# Reading the interface of a phospholipase A2 minibinder

The binder covers a largely helical face of phospholipase A2 from Iguania lizards, reaching from the enzyme's first helix across neighbouring helices and strands to the loops near its C-terminal end. It is a 74-residue minibinder with three helices. Every structure and outcome here is a computational prediction, and none comes from an assay.

Target sequence: MTNKIALFEYTSYGCHCGLGGRGQPRDATDRCCFTHDCCYGKLKDCKTTTDKYKYTIKDGVITCGEGTSCEKQICECDKAAALCFKDNLKTYDEKYRFYLDTQCNEKPPSC

Starting binder: LSEKEKEKVRKFLEPYFEKARKMLGLSPKDVEKALQEQLNFIFKNYSSFSVVMRKAKKYAKKLMPLAKVMLHYH

Folding the sequences together gives this model.
């Protein structure tokens, strides 16, 4: 983890983290956000942004807890994104932290 | 953007930043700095109020999902 507050390192990153939602992902970190968007998109009958879920962390291992089918699946989406960010910290690039969506003009990948 | 319009955008985003702050246990000072940096970026790069508010609404929609992701970021 960097010395920065992690949330705000990703709120305007690339084409898919934060303000974006179109174009090709810029790098591995941006692909994390693209994949997370796709993950939520598979959950058409779920309230992905507002539904709360249970989880535990033991020895660095995240386990999604009991809940509705939606809550469990939303938790797995969020867990996967967190692991994805962590796995790609080595290539996090500050030039993408405040990225203009006007530079995101490519056709996005299919989910 | 007029200063009145800028204040409307800030007031729209404030509740979302506060919710994320409480969820993640962040300091008010760090959240204020982050909110100001985000507003500065939006105001610098978009010139009409309707466009700016549309960008702010997009940001607001993604902030809580991302804050939830950060709960797992240990």
């Amino acid at each position: 983890m960097t010395n920065k507050i992690a949330l705000f390192e990703y709120t305007s990153y690339g084409c898919h983290c934060g303000l974006g939602g179109r174009g090709q992902p810029r790098d591995a970190t941006d692909r994390c956000c693209f994949t997370h968007d796709c993950c939520y998109g598979k959950l058409k009958d779920c309230k992905t942004t507002t539904d709360k879920y249970k989880y535990t962390i033991k020895d660095g291992v995240i386990t999604c807890g009991e809940g509705t089918s939606c809550e469990k699946q939303i938790c797995e989406c969020d867990k996967a994104a967190a692991l994805c960010f962590k796995d790609n910290l080595k290539t996090y690039d500050e030039k993408y932290r405040f990225y203009l969506d006007t530079q995101c003009n490519e056709k996005p990948p299919s989910c | 953007l007029s200063e009145k319009e800028k204040e409307k955008v800030r007031k729209f985003l404030e509740p979302y930043f506060e919710k994320a702050r409480k969820m993640l246990g962040l300091s008010p000072k760090d959240v204020e700095k982050a909110l100001q940096e985000q507003l500065n970026f939006i105001f610098k790069n978009y010139s009409s109020f309707s466009v700016v508010m549309r960008k702010a609404k997009k940001y607001a929609k993604k902030l809580m999902p991302l804050a939830k992701v950060m709960l797992h970021y240990h």

Each candidate makes one change to the baseline, meaning the best design so far.

## 1. Leu63 to Ser

Problem: Leu63, in the binder's third helix, rests against the target's Leu7. Does changing it to Ser damage predicted binding?

Solution: It does; predicted binding suffers badly, and the change is dropped. The binder no longer adopts a reliable position on the target. A small polar side chain probably cannot replace leucine's hydrophobic support.

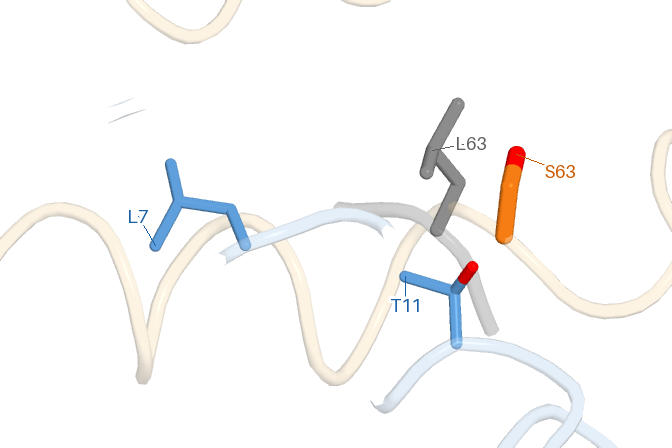
Leu63 to Ser near target Leu7 and Thr11, with the old side chain gray, the new one orange and target residues blue. Here and below, any dashes link polar atoms that lie close in one sampled model; the text counts only contacts that most of the models share.

## 2. Glu37 to Asp

Problem: Glu37, in the binder's second helix, forms a salt bridge with the target's Arg97. Does Asp make the modelled binder stick better?

Solution: No, predicted binding stays roughly where it was, and Glu remains. The shorter Asp loses the bridge and only grazes the target's Phe98, suggesting that this charge pair contributes little.

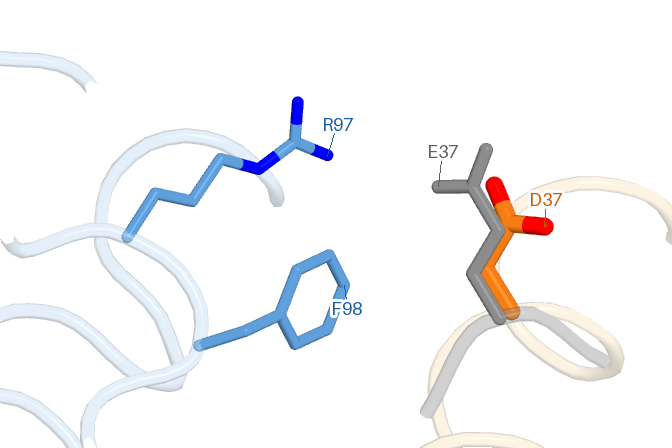
Glu37 to Asp, with target Arg97 and Phe98.

## 3. His72 to Leu

Problem: His72, late in the binder's third helix, hydrogen-bonds to the target's Tyr53 and lies against its Tyr55, Ile62, Asp78 and Lys79. Does Leu reduce the predicted hold?

Solution: No, the predicted hold becomes firmer, and Leu72 enters the baseline. Leucine gives up Tyr53 but keeps the other neighbours, while binder Lys68 gains a salt bridge to target Asp78. A pocket lined by tyrosine and isoleucine plausibly values a hydrophobic occupant above the hydrogen bond.

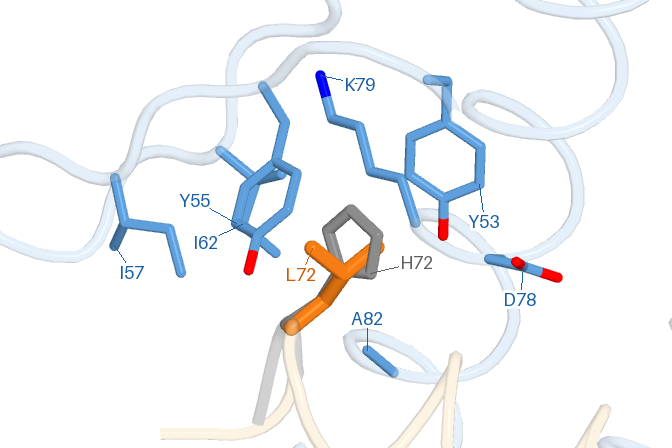
His72 to Leu among target Tyr53, Tyr55, Ile62, Asp78 and Lys79.

## 4. Lys62 to Glu

Problem: Lys62, in the binder's third helix, touches the target's Gly18 and forms a salt bridge with its Asp37. Does Glu make a better or a worse binder in the model?

Solution: Neither; predicted binding stays comparable, and Lys is retained. Glu still touches Gly18 but puts a negative charge near Asp37. A new hydrogen bond from binder Lys58 to the backbone of target Gly20 may offset the repulsion.

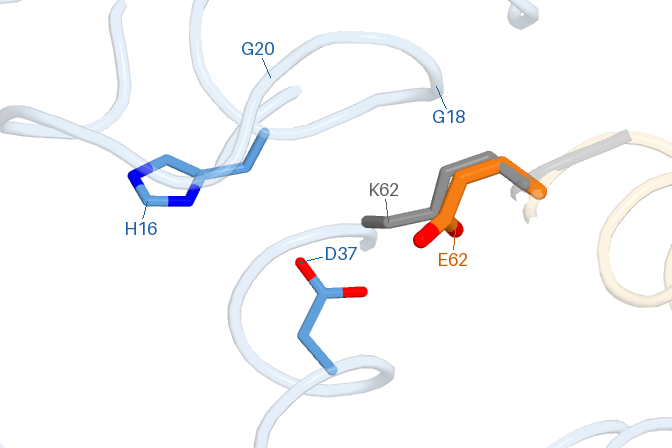
Lys62 to Glu, with target Gly18, Gly20 and Asp37.

## 5. Leu72 to Gln

Problem: The binder's Leu72 nestles among the target's Tyr55, Ile62, Asp78 and Lys79. With Gln there, is affinity predicted to be gained or lost?

Solution: The candidate loses predicted affinity, so Leu stays. Gln keeps those neighbours and restores the hydrogen bond to target Tyr53. That bond apparently does not repay the cost of placing a polar amide in this pocket.

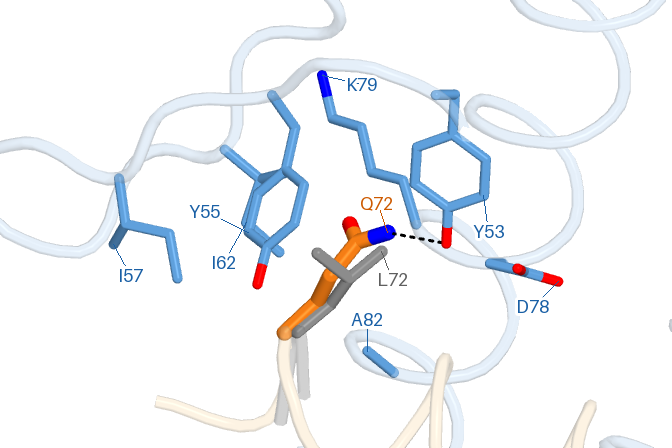
Leu72 to Gln among target Tyr53, Tyr55, Ile62, Asp78 and Lys79.

## 6. Tyr73 to Trp

Problem: Tyr73, in the binder's tail, contacts the target's Ala82 and Lys86 and makes a backbone hydrogen bond to its Asn3. What happens to computed affinity with Trp?

Solution: Computed affinity holds steady, and Tyr is kept. The larger ring spreads over target Asn3, Tyr10, Phe85, Lys86 and Leu89, but the hydrogen bond and the Ala82 contact disappear. These gains and losses may cancel.

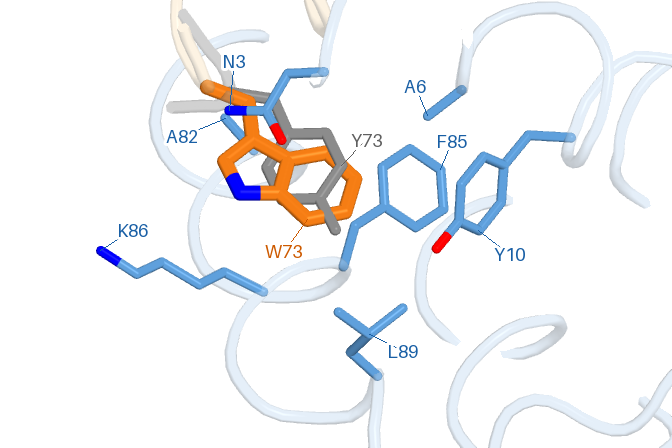
Tyr73 to Trp, with target Asn3, Tyr10, Ala82, Phe85, Lys86 and Leu89.

## 7. Lys58 to Tyr

Problem: Lys58, in the binder's third helix, just brushes the target's Leu19. Does Tyr damage predicted binding?

Solution: It doesn't; predicted binding is stable, and the baseline stands. The ring lies along target Gly18, Leu19 and Gly20. This glycine-rich loop may offer too shallow a surface to reward the extra contact.

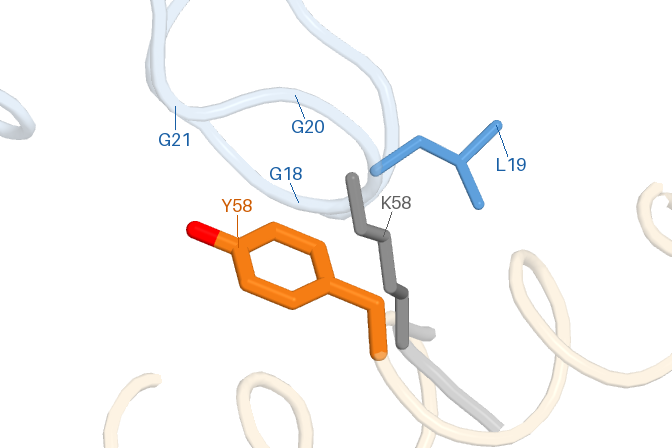
Lys58 to Tyr beside target Gly18, Leu19 and Gly20.

## 8. Leu26 to Trp

Problem: Leu26, in the loop after the binder's first helix, sits against the target's Lys4, Ile5 and Phe8. Does Trp make the modelled binder stick better?

Solution: No, it makes predicted binding worse and is discarded. Trp keeps Lys4 and Phe8 and hydrogen-bonds to the Lys4 backbone, but loses Ile5. Its broad, rigid ring may fit awkwardly against the target's first helix.

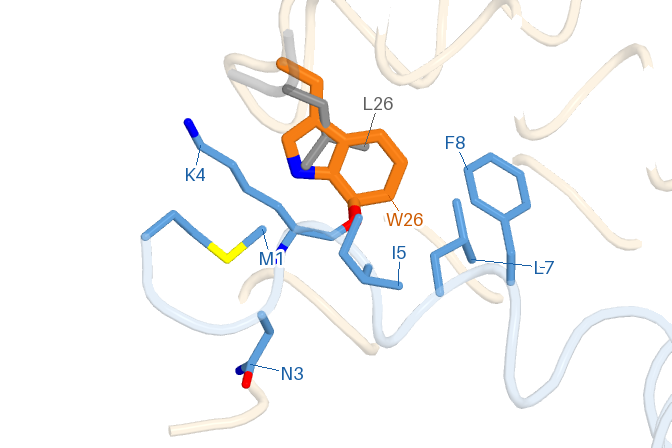
Leu26 to Trp, with target Lys4, Ile5 and Phe8.

## 9. Leu66 to Glu

Problem: Leu66, in the binder's third helix, contacts the target's Thr11 and Phe85. Does Glu reduce the predicted hold?

Solution: Yes, the predicted hold is reduced, so Leu remains. Glu reaches Thr11 but not Phe85. The likely cost is twofold: a hydrophobic contact is lost, and a charge enters mostly nonpolar surroundings.

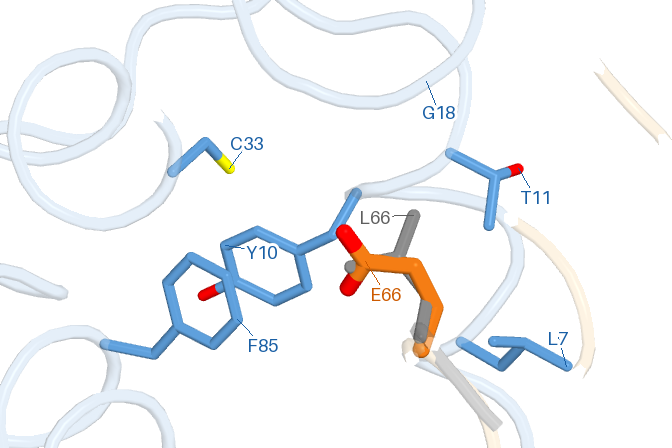
Leu66 to Glu near target Leu7, Tyr10, Thr11 and Phe85.

## 10. Val69 to Leu

Problem: Val69, in the binder's third helix, is surrounded by the target's His36, Asp78, Ala81, Ala82 and Phe85. Does Leu make a better or a worse binder in the model?

Solution: A much worse binder is predicted, and Val stays. Leu loses His36 and Ala82, and binder Leu72 slips off target Lys79. Both side chains are hydrophobic, so shape is the probable cause: the longer one seems not to seat in this snug hollow.

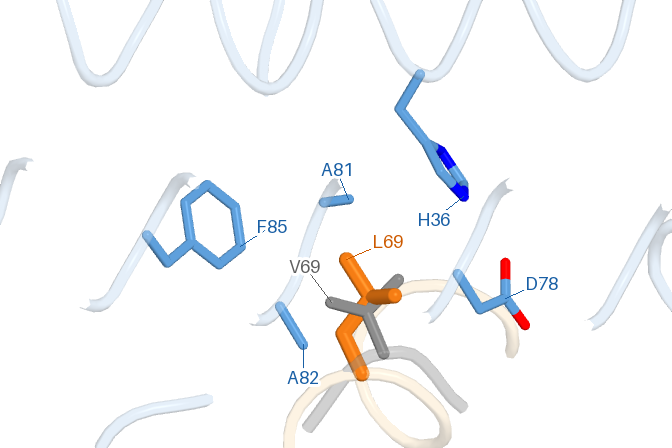
Val69 to Leu among target His36, Asp78, Ala81, Ala82 and Phe85.

## 11. Lys62 to Met

Problem: The binder's Lys62 touches target Gly18 and pairs with target Asp37. With Met there, is affinity predicted to be gained or lost?

Solution: The candidate loses predicted affinity and is set aside. Met keeps Gly18 but cannot form the salt bridge. Glu also lacked that bridge and was tolerated, so the trouble may be a nonpolar side chain in a polar setting.

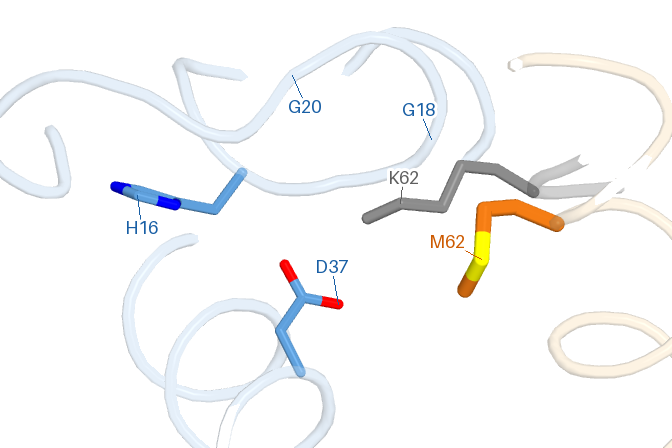
Lys62 to Met, with target His16, Gly18 and Asp37.

## 12. Leu26 to Met

Problem: The binder's Leu26 lies against target Lys4, Ile5 and Phe8. What happens to computed affinity with Met?

Solution: Computed affinity holds steady, and Leu is retained. Like Trp, Met keeps Lys4 and Phe8 and loses Ile5. That points to bulk or rigidity, more than the missing Ile5 contact, as the likely difficulty with Trp.

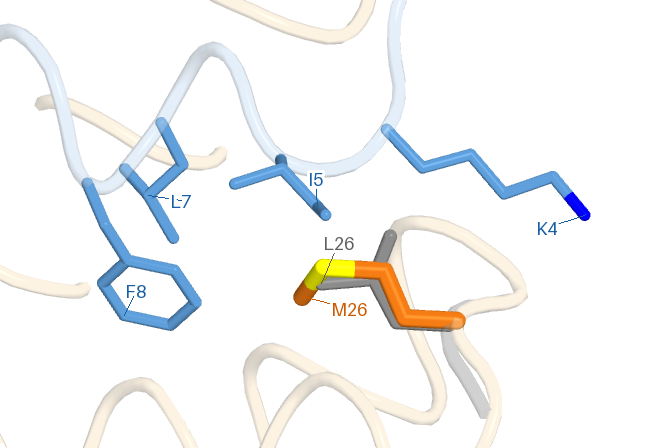
Leu26 to Met, with target Lys4, Ile5 and Phe8.

## 13. Lys62 to Leu

Problem: The binder's Lys62 still spans target Gly18 and Asp37. Does Leu damage predicted binding?

Solution: It does; predicted binding suffers, and Lys stays. Leu touches only Gly18, and binder Lys68 loses its hydrogen bond to target Tyr40, although new ones form elsewhere. With Met and Leu both worse and Glu comparable, this position seems to prefer a charged side chain of either sign.

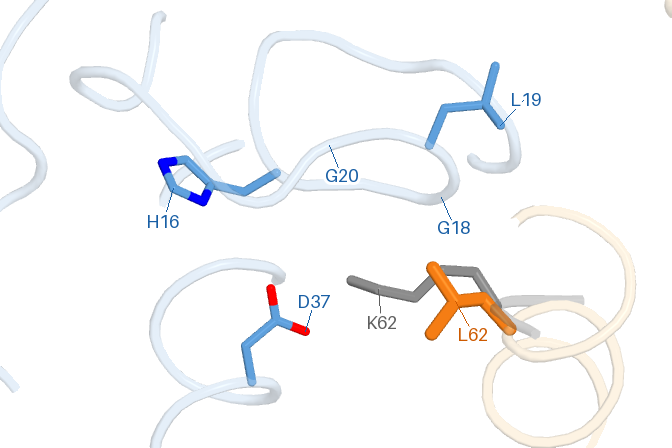
Lys62 to Leu, with target Gly18, Leu19 and Asp37.

## 14. Phe17 to Met

Problem: Phe17, in the binder's first helix, leans on the target's Phe8. Does Met make the modelled binder stick better?

Solution: No, predicted binding stays roughly where it was, and Phe remains. Met keeps the Phe8 contact, though binder Tyr59 loses its hydrogen bond to target Thr11. Hydrophobic cover seems sufficient here, even without a ring.

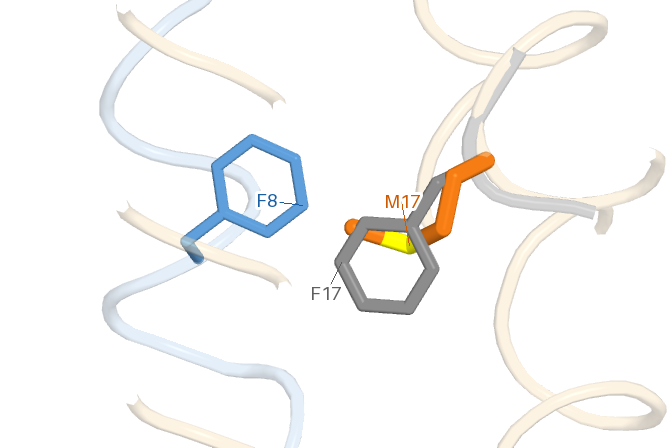
Phe17 to Met beside target Phe8.

## 15. Leu72 to Asn

Problem: The binder's Leu72 fills the space between target Tyr55, Ile62, Asp78 and Lys79. Does Asn reduce the predicted hold?

Solution: Yes, the predicted hold is greatly reduced, and Leu stays. Asn hydrogen-bonds to target Tyr53 and keeps Ile62 and Lys79, but loses Tyr55 and Asp78. As polar as Gln but shorter, it probably leaves the pocket underfilled as well.

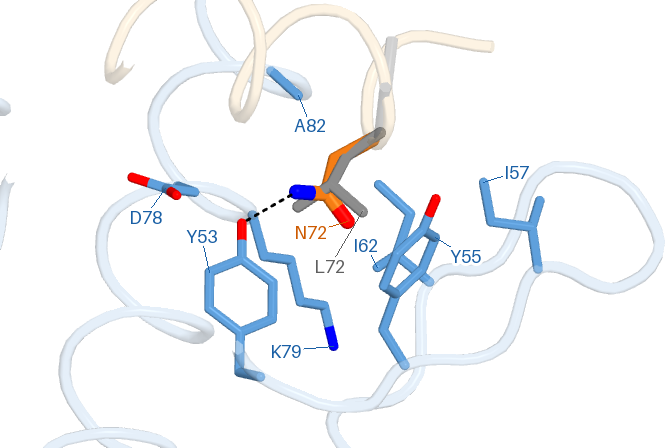
Leu72 to Asn among target Tyr53, Tyr55, Ile62, Asp78 and Lys79.

## 16. His74 to Tyr

Problem: His74, at the binder's C-terminus, touches the target's Ile57 and Gly60. Does Tyr make a better or a worse binder in the model?

Solution: A far worse binder is predicted, so His is kept. Tyr abandons both partners for target Asn3 and Lys4. The larger ring may not fit the original site, though the contacts alone do not explain so large a drop.

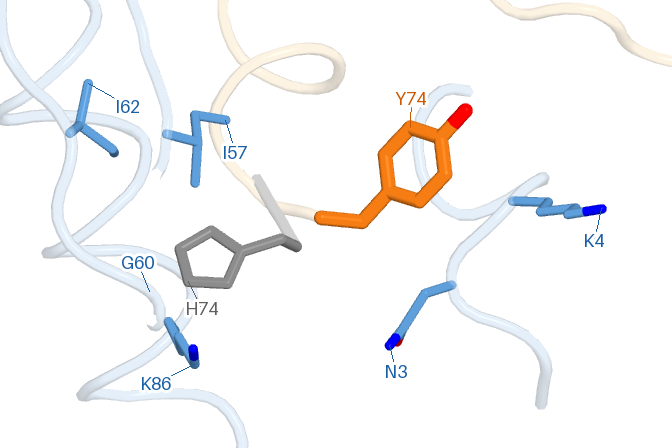
His74 to Tyr, with target Asn3, Lys4, Ile57 and Gly60.

## 17. Pro65 to Lys

Problem: Pro65, within the binder's third helix, contacts the target's Tyr40 and Thr49. With Lys there, is affinity predicted to be gained or lost?

Solution: The candidate gains predicted affinity, and Lys65 enters the baseline. Lys leaves Thr49, keeps Tyr40, reaches target His36 and forms a salt bridge with target Asp37. Removing proline may also steady the helix, and this one change cannot separate the two effects.

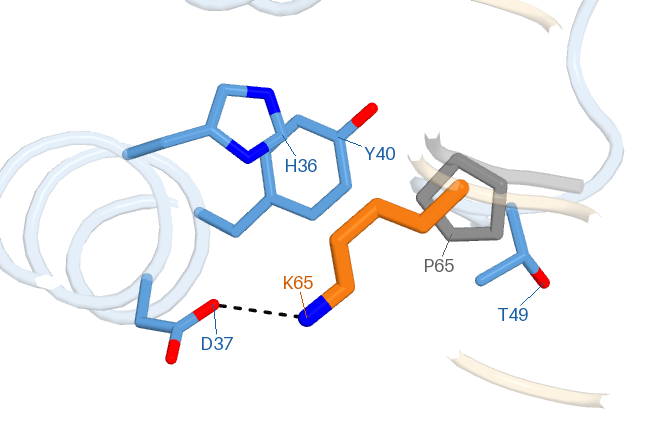
Pro65 to Lys, with target His36, Asp37, Tyr40 and Thr49.

## What this target wants from a binder

The best design carries His72 to Leu and Pro65 to Lys. It is predicted to bind far better than the starting binder, with a confidently modelled interface.

Final binder: LSEKEKEKVRKFLEPYFEKARKMLGLSPKDVEKALQEQLNFIFKNYSSFSVVMRKAKKYAKKLMKLAKVMLLYH

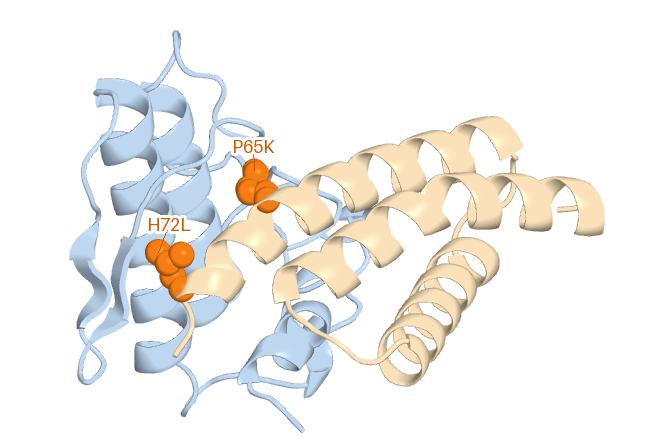
The final complex, with the target pale blue, the binder pale orange and the changed side chains as orange spheres.

The predictions favor a well-fitted hydrophobic stripe along the binder's third helix: Leu63 against target Leu7, Leu66 against Thr11 and Phe85, compact Val69 beside Ala81 and Ala82, and Leu72 against Tyr55 and Ile62. Next to that stripe they favor charge, with Lys65 reaching target Asp37 and a charged residue at binder position 62. In the tail, they favor keeping His74 by target Ile57.

Binder positions 17 and 26 cover target Phe8 and accept Met as well as their original hydrophobic residues. Extra aromatic surface at binder positions 58 and 73 brings no predicted gain, and the salt bridge from binder Glu37 appears dispensable.

The predictions argue against polar or charged replacements at binder positions 63, 66 and 72, even when a hydrogen bond results. They also disfavor nonpolar side chains at 62, and added bulk in the form of Trp at 26, Leu at 69 or Tyr at 74.